Target, the DUF4240 domain-containing protein of Streptomyces sp. SID3343: MTWERFWQLVEVFGGEADTETCKRFEEACARLTEILSREPVGQIIGFGERLAEALHRLDRADFGTLPVLGMERPDGSPFPQSDDSFLYSRAAVVAAGRQAYESVFGHPERFVPFTALQCEELLYVHEEAFEQVAGTEWDRLTLYDYESCSNKDGWPKLSG

Starting minibinder, 79 residues: MTEQQRRSKERKAIRVARREFVELIKSNPNITDAELEARIQEIVERFPQLKGIFEIFDPPGIKLPEKKQEIIRVLERFA

Backbone model:
């Protein structure tokens, strides 16, 4: 899977996501699963590798320590991103396409609107396509870990 | 099992539970405050990571119909 092909496939989301895109995420991910299920299994696995790498590169403290836009705790203080909320917001940046991804990557303030977006479905697209094509459960590791705080270069104060 | 695989399976279970909870509210328009709180307690006991989300709905003056709509909006939007 090349980066060029990866970003072409991501175009099913129709460009940069906005706050009303959650239903569109589900529909776009279903279309992407259908497209990938017609590909050789090596391309499905390769999509998962590119996605994991893209998510890993966004796993940085300057993104993950931002509060969730438009939400507050009961005491009025900012509502923090959970580990999974941060992962799903990173997936929303990927879903927004290559230009949005590169723009956010260099400018942490541009991640703020994405804290209000959740594209969990994107995490499962290649898994579902693989299970459909191979007839077995997806039980593979990716080369890049995308769990929140797993990128040690992005979280220098968490080194242990 | 790796941490990546364990977390993926847990996320899928939470996603199912979240969708079932939304359907419970939508299909039970006459649910009482007590019944709703009991169901919230049940899902939070299974998935403690949802506790913070449900705490958003506890500000003074929220009425039951508004609370149900906010739960649906938040659970469909957030993990």
């Amino acid at each position: 899977m090349t980066w060029e092909r990866f970003w072409q496939l991501v175009e099913v989301f129709g460009g940069e996501a906005d706050t009303e895109t959650c239903k569109r995420f589900e529909e776009a991910c279903a279309r992407l699963t259908e497209i990938l299920s017609r590909e050789p299994v090596g391309q499905i696995i390769g999509f998962g590798e590119r996605l994991a790498e893209a998510l890993h590169r966004l796993d940085r403290a300057d993104f993950g320590t931002l509060p969730v836009l438009g939400m507050e705790r009961p005491d009025g203080s900012p509502f923090p991103q959970s580990d999974d909320s941060f992962l799903y917001s990173r997936a929303a940046v990927v879903a927004a396409g290559r230009q949005a991804y590169e723009s956010v990557f260099g400018h942490p303030e541009r991640f703020v609107p994405f804290t209000a977006l959740q594209c969990e479905e994107l995490l499962y697209v290649h898994e579902e396509a693989f299970e459909q094509v191979a007839g077995t459960e997806w039980d593979r590791l990716t080369l890049y870990d995308y769990e929140s705080c797993s990128n040690k270069d992005g979280w220098p104060k968490l080194s242990g | 099992m790796t941490e990546q695989q364990r977390r993926s399976k847990e996320r899928k279970a939470i996603r199912v539970a979240r969708r079932e909870f939304v359907e419970l509210i939508k299909s039970n328009p006459n649910i009482t405050d007590a019944e709703l709180e009991a169901r919230i307690q049940e899902i939070v006991e299974r998935f403690p990571q949802l506790k913070g989300i449900f705490e958003i709905f506890d500000p003074p003056g929220i009425k039951l119909p508004e609370k149900k709509q906010e739960i649906i909006r938040v659970l469909e939007r957030f993990a």

The site was largely acidic. Helix 1 of the binder faced target E26, D84, E120, E121, E127, D139 and E147, while binder I56 and F78 lay against a more hydrophobic patch around target M71. All structures and binding effects were evaluated by computer modelling rather than measured. Each mutant was built on, and compared with, the best design so far, called the incumbent.

## Mutant 1: position 7

Swapping R to Q at position 7 was predicted to leave a far weaker binder. In helix 1, the arginine had packed against target E147 and formed a salt bridge with it. The neutral glutamine could not be placed with confidence, suggesting that the charge pair mattered.

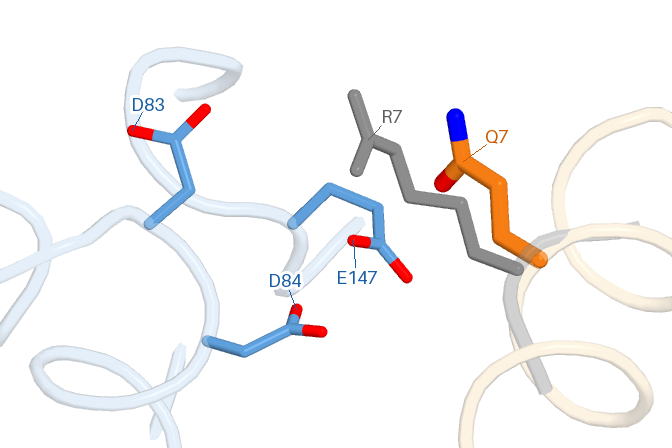
R to Q at position 7, overlaid on the earlier pose near target D83, D84 and E147, with the old side chain gray, the new one orange and target residues blue. In every panel, a dashed line is a polar contact in that particular model; the text counts only contacts that most of the models share.

## Mutant 2: position 55

The mutation E to K at position 55 was classified as neutral for predicted affinity and was not kept. This helix 3 glutamate had only grazed target P74, and lysine found no lasting partner, so the charge reversal probably lay too far out to matter.

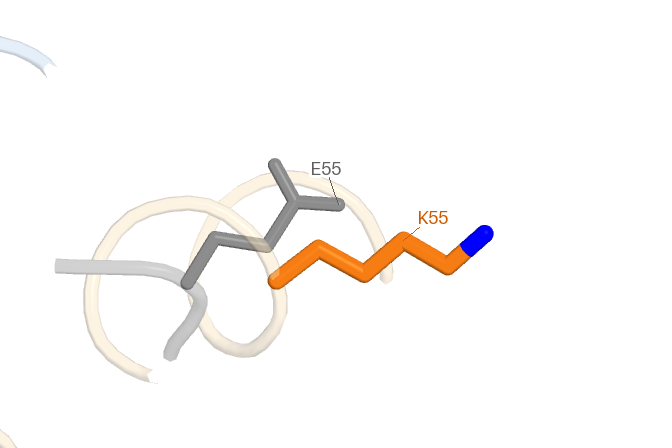
E to K at position 55, with no target residue near enough to draw.

## Mutant 3: position 77

R to L at position 77 looked like a step backward in the model. The helix 4 arginine had brushed target C22, L69, A116 and Q118. Leucine packed against target M71 and Q118, but binder R15 lost its packing on target E121. Removing positive charge near an acidic surface may have outweighed the new contacts.

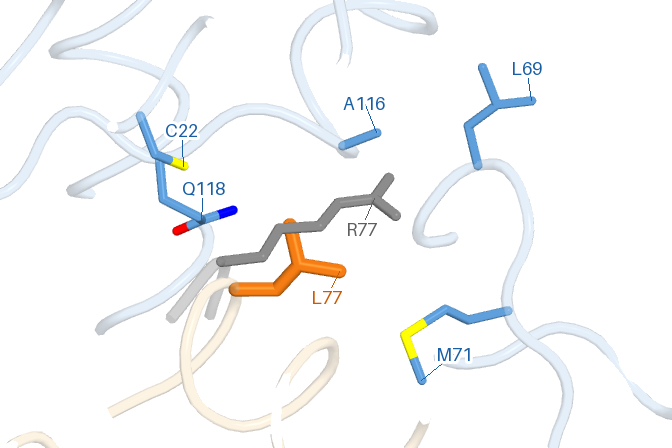
R to L at position 77, with target C22, L69, M71, A116 and Q118.

## Mutant 4: position 15

Changing R to L at position 15 lowered predicted affinity. From helix 1, arginine had formed salt bridges with target E120 and E121, whereas leucine only skimmed target E120 and Y124. The paired carboxylates apparently needed a positive partner.

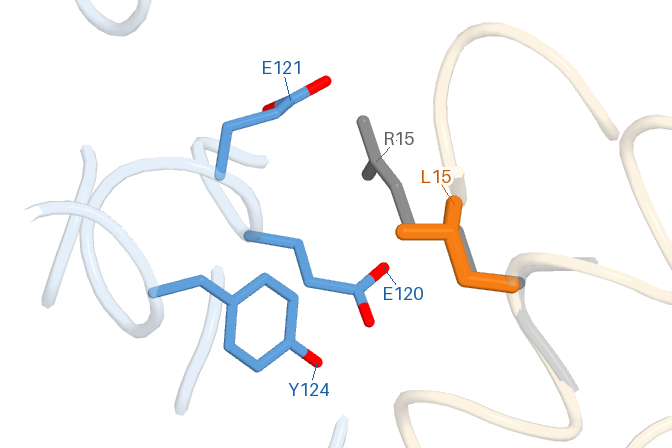
R to L at position 15, with target E120, E121 and Y124.

## Mutant 5: positions 5, 8 and 52

Swapping Q to S at position 5, S to Q at position 8 and G to D at position 52 gave a stronger predicted binder, which became the incumbent. In helix 1, S5 gave up the glutamine's hydrogen bonds to target D139 but still packed on target L141, and the longer Q8 reached a hydrogen bond with target Y146. In helix 3, D52 grazed target F79, as glycine had. No single mutation could be credited.

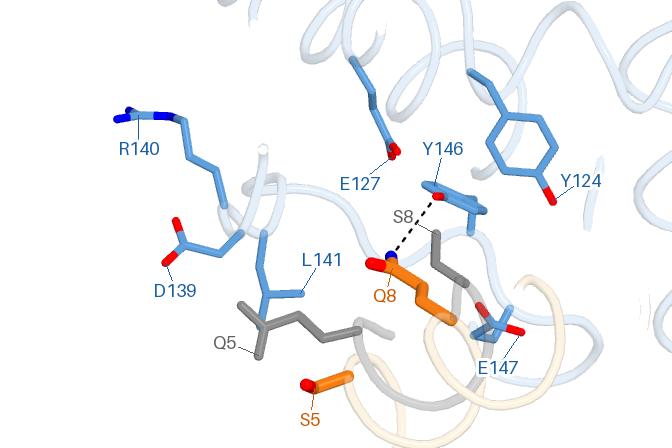
Q to S at position 5 and S to Q at position 8, with target Y124, E127, D139, L141 and Y146.

## Mutant 6: positions 53, 56 and 59

Together, I to F at position 53, I to S at position 56 and P to V at position 59 were classified as sharply reducing predicted affinity. In helix 3, F53 lost a faint contact with target F79, and the small, polar S56 gave up isoleucine's packing on target M71 and F79. The pose shifted, and loop residue V59 met target R73, P74 and D75. Lost hydrophobic packing was a plausible cause, though not isolated.

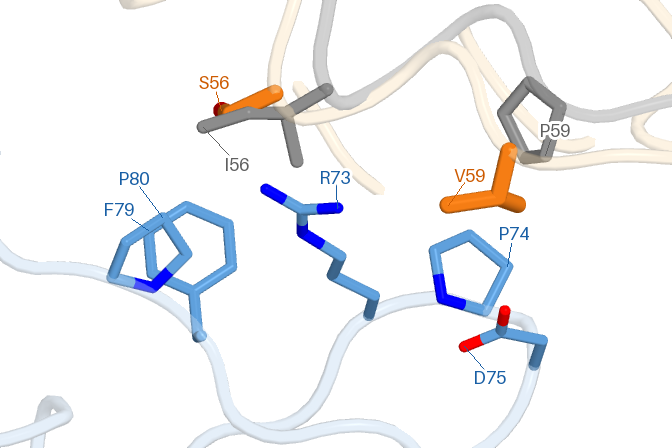
I to S at position 56 and P to V at position 59, with the old binder overlaid on the new pose near target R73, P74, D75 and F79.

## Mutant 7: position 18

R to W at position 18 looked like a long step backward in the model. The helix 1 arginine had formed a salt bridge with target E120. Tryptophan offered no charge to replace it, and the complex could not be modelled reliably.

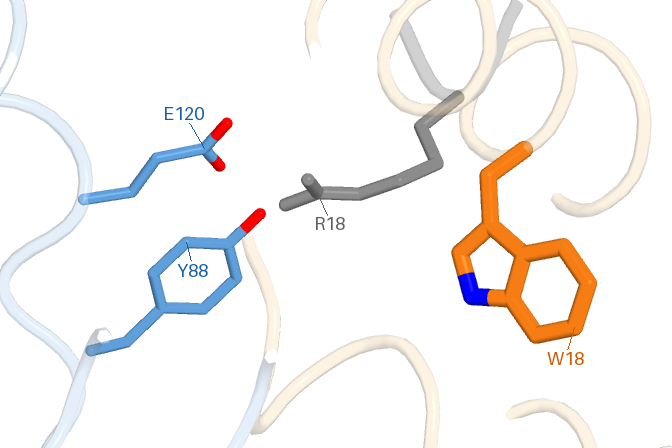
R to W at position 18, with target Y88 and E120.

## Mutant 8: position 78

Changing F to M at position 78 left predicted affinity about the same, and phenylalanine stayed. In the terminal loop, its ring had packed against target V68, M71 and Q118, while methionine merely brushed target Y88. The contacts did not explain why this loss cost so little.

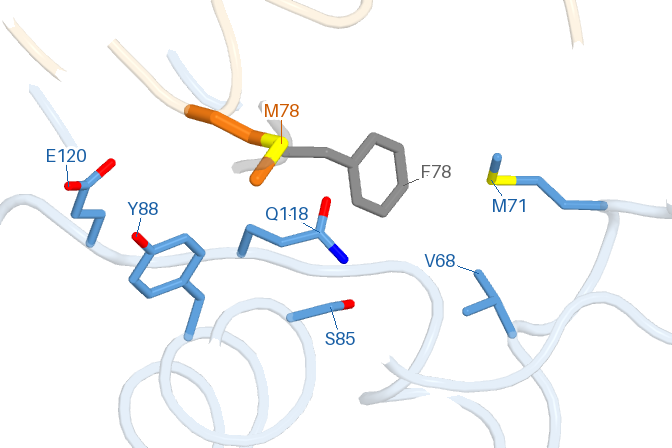
F to M at position 78, with target V68, M71, Y88 and Q118.

## Mutant 9: position 11

Swapping R to K at position 11 was predicted to leave a much weaker binder. This helix 1 arginine had bridged target D84 and E147 while packing on target D84, L87 and Y88. Lysine kept the charge but yielded no trustworthy pose, perhaps because spanning two carboxylates required arginine's broad guanidinium group.

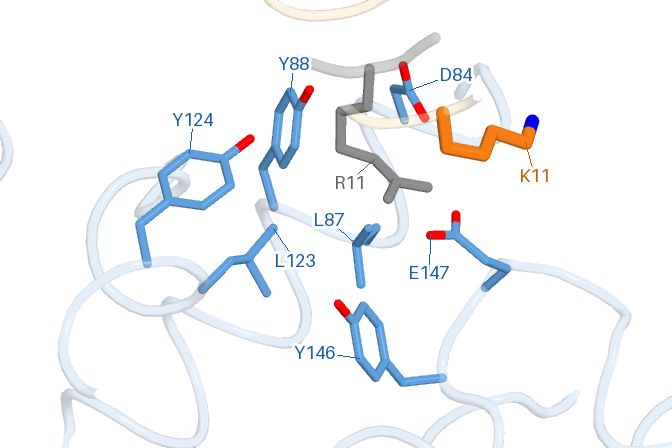
R to K at position 11, with target D84, L87, Y88 and E147.

## Mutant 10: position 11

R to F at position 11 was classified as strongly reducing predicted affinity. Again the docking was uncertain. A ring might suit target L87 and Y88, but it could not replace the salt bridges to target D84 and E147.

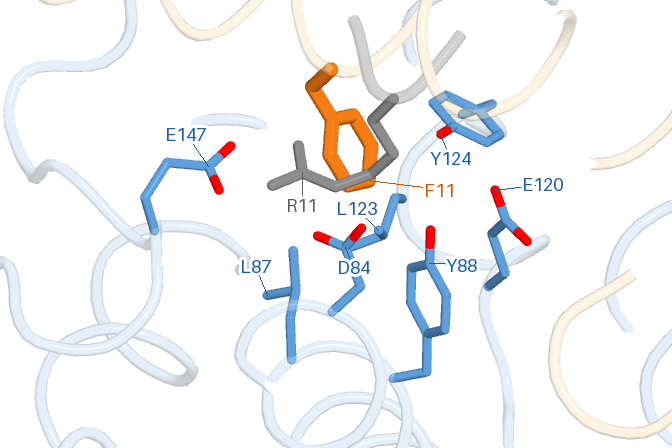
R to F at position 11, with target D84, L87, Y88 and E147.

## Mutant 11: position 4

Q to H at position 4 looked like an improvement in the model and was carried forward. Near the start of helix 1, glutamine had hydrogen-bonded to target T142 and packed on target L141 and D145. Histidine instead hydrogen-bonded to target E127 and packed on target Y146. As the pose shifted, binder T2 gained hydrogen bonds to target D139, while binder K12 lost its salt bridge to target E127. The benefit may have come from this reseating of the helix.

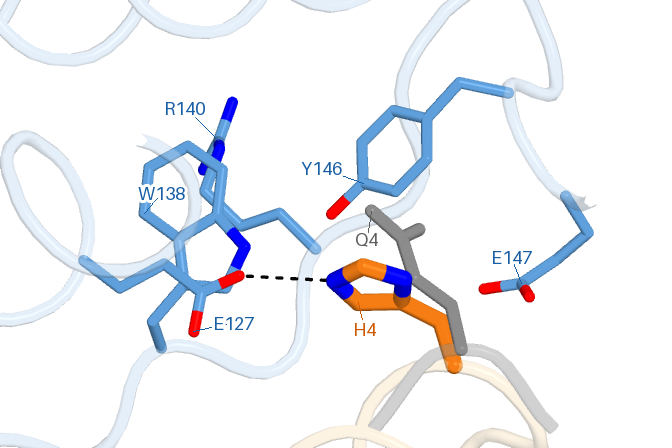
Q to H at position 4, with the old binder overlaid on the new pose near target E127, W138 and Y146.

## Mutant 12: position 49

Changing Q to R at position 49 left predicted affinity essentially unchanged, and it was not kept. The helix 3 glutamine had lacked a steady partner, whereas arginine formed a salt bridge with target D84. Binder R11 already paired with that carboxylate, so a second arginine may have been redundant.

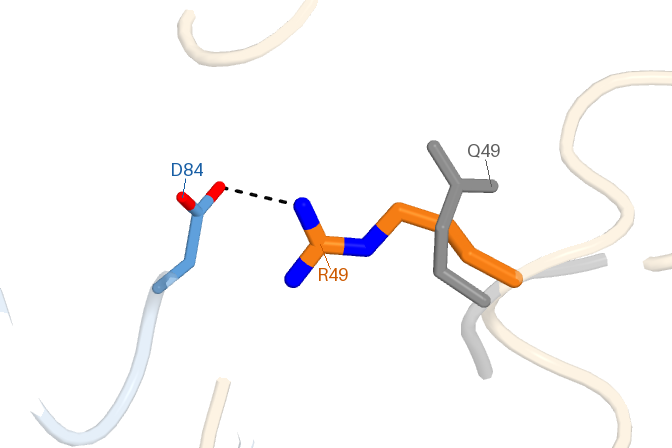
Q to R at position 49, with target D84.

## Mutant 13: position 74

Swapping V to W at position 74 gave a weaker predicted binder. The helix 4 valine had packed on target M71, and tryptophan added target V68 and G70. More contact did not help, possibly because the spot suited a compact side chain.

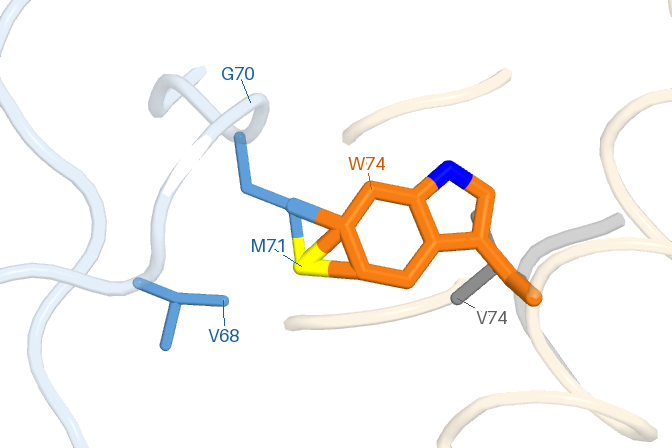
V to W at position 74, with target V68, G70 and M71.

## Mutant 14: positions 5, 56 and 76

The combination of S to A at position 5, I to M at position 56 and E to Q at position 76 was classified as greatly reducing predicted affinity. Alanine could not keep the hydrogen bond that serine had by then made to target D139, and binder T2 lost its bonds there too. Binder H4 traded target E127 for Y146 and E147. M56 still packed on target F79, and Q76 in helix 4 still grazed target C22. Release of target D139 was a likely contributor, but was not tested alone.

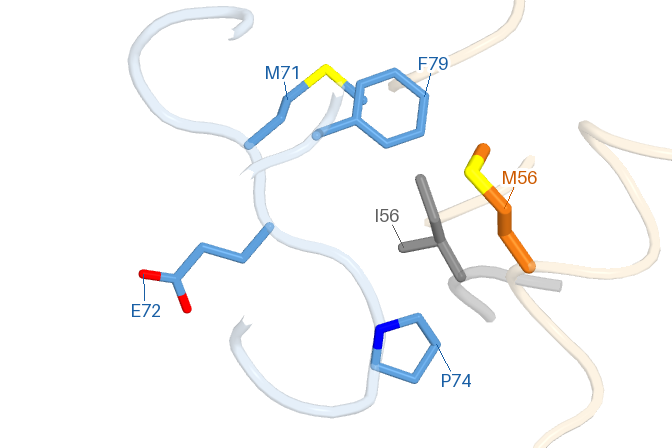
I to M at position 56, with target M71, E72, P74 and F79.

## Mutant 15: position 18

R to H at position 18 looked like a major setback in the model, and no reliable pose emerged. Histidine is shorter than arginine and mostly uncharged, so, like tryptophan, it probably could not replace the salt bridge to target E120.

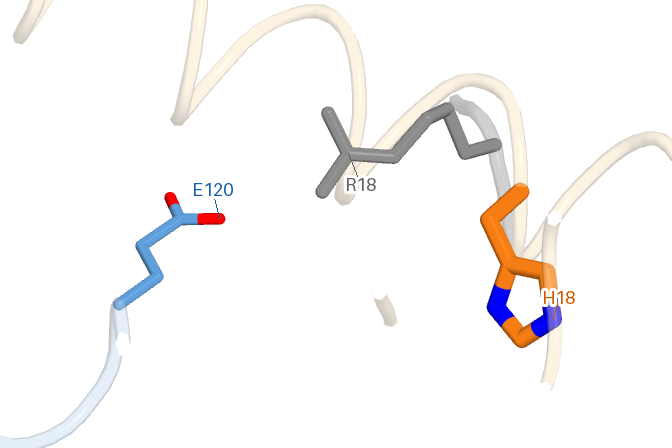
R to H at position 18, overlaid on the earlier pose near target E120.

## Mutant 16: position 74

Changing V to E at position 74 lowered predicted affinity. Glutamate kept valine's packing on target M71 and added target F79, but binder Q8 lost its hydrogen bond to target Y146. With tryptophan also disfavored, this nonpolar spot seemed to prefer something small and hydrophobic.

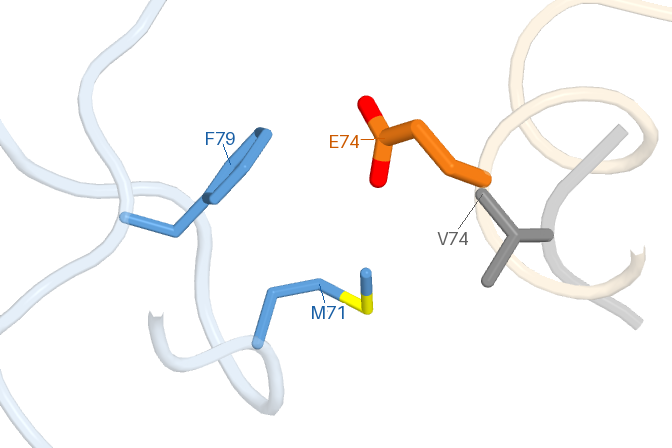
V to E at position 74, with target M71 and F79.

## Mutant 17: position 59

Swapping P to V at position 59 gave a stronger predicted binder and a new incumbent. Neither loop residue touched the target steadily. Elsewhere, binder D52 gained packing on target F79, while binder T2 lost its backbone hydrogen bond to target D139 and binder H4 its packing on target Y146. The contacts offered no clear explanation, though removing proline may have relaxed the loop. The result hinted that mutant 6 had suffered from its other mutations.

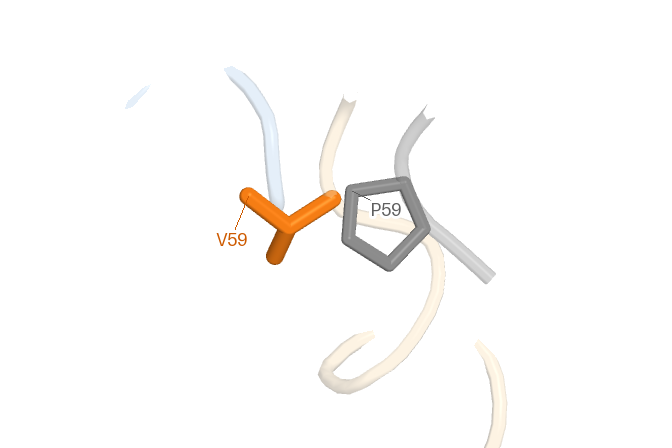
P to V at position 59, with no target residue near enough to draw.

## Mutant 18: position 15

R to F at position 15 was classified as sharply reducing predicted affinity. Phenylalanine still packed on target E120 and E121 but lost arginine's salt bridge to the latter. As with leucine, hydrophobic bulk seemed a poor substitute for charge.

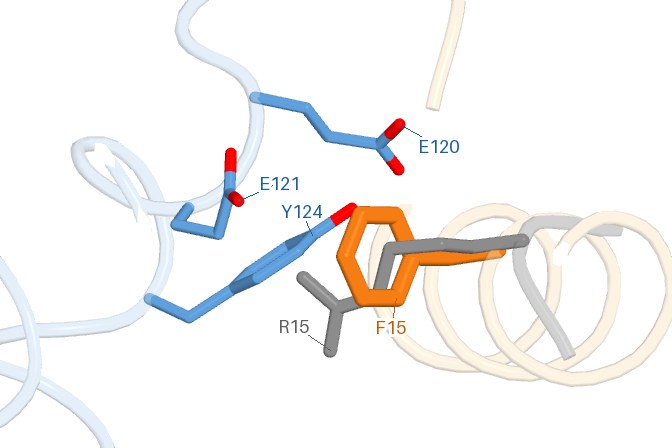
R to F at position 15, with target E120, E121 and Y124.

## Mutant 19: positions 4, 49 and 53

Together, H to Q at position 4, Q to R at position 49 and I to F at position 53 looked like a step backward in the model. The pose shifted, Q4 left target E127 for L141, T142 and D145, and binder T2 let go of target D139. R49 bridged target D84 and E147, and F53 grazed target S82 instead of F79. The decline fitted the earlier preference for H4, but could not be assigned to one mutation.

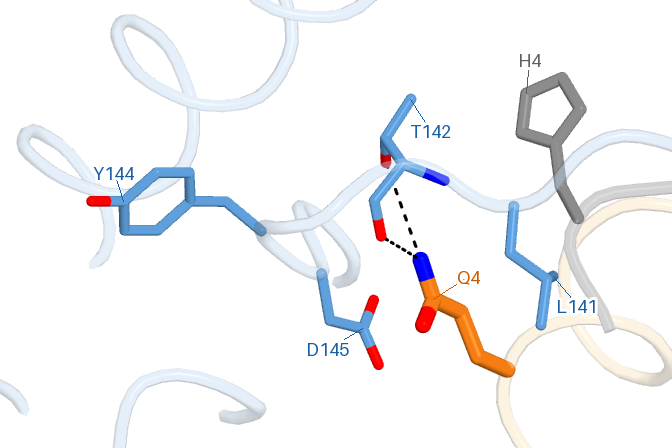
H to Q at position 4, with the old binder overlaid on the new pose near target L141, T142 and D145.

## The resulting design

Mutant 17 was the best overall: MTEHSRRQKERKAIRVARREFVELIKSNPNITDAELEARIQEIVERFPQLKDIFEIFDVPGIKLPEKKQEIIRVLERFA

It carried H4, S5, Q8, D52 and V59, had a confidently modelled interface, and was predicted to bind far better than the starting design.

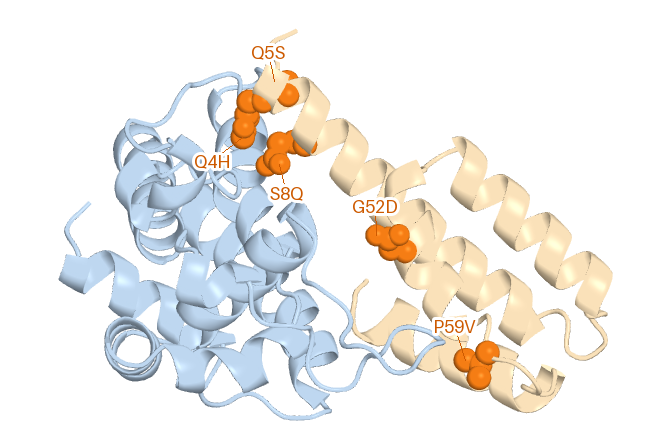
The final complex, with the target pale blue, the binder pale orange and side chains differing from the start as orange spheres.

The predictions favored arginines along helix 1 facing the target's acids: binder R7 at target E147, R11 between target D84 and E147, and R15 at target E120 and E121. Binder R18 also resisted replacement, although its salt bridge was not among the final contacts. Near the start of the helix, the model preferred hydrogen-bonding side chains, with binder T2 and S5 at target D139, H4 at target E127, and Q8 at target E127 and Y146.

Around target M71 and F79, the predictions favored keeping hydrophobic I56 and compact V74, with F or M at position 78. Valine was preferred to proline in the loop at position 59, and arginine to leucine at position 77. The changes to avoid were uncharged residues in place of the tested helix 1 arginines, even lysine at position 11, and bulk or negative charge at position 74.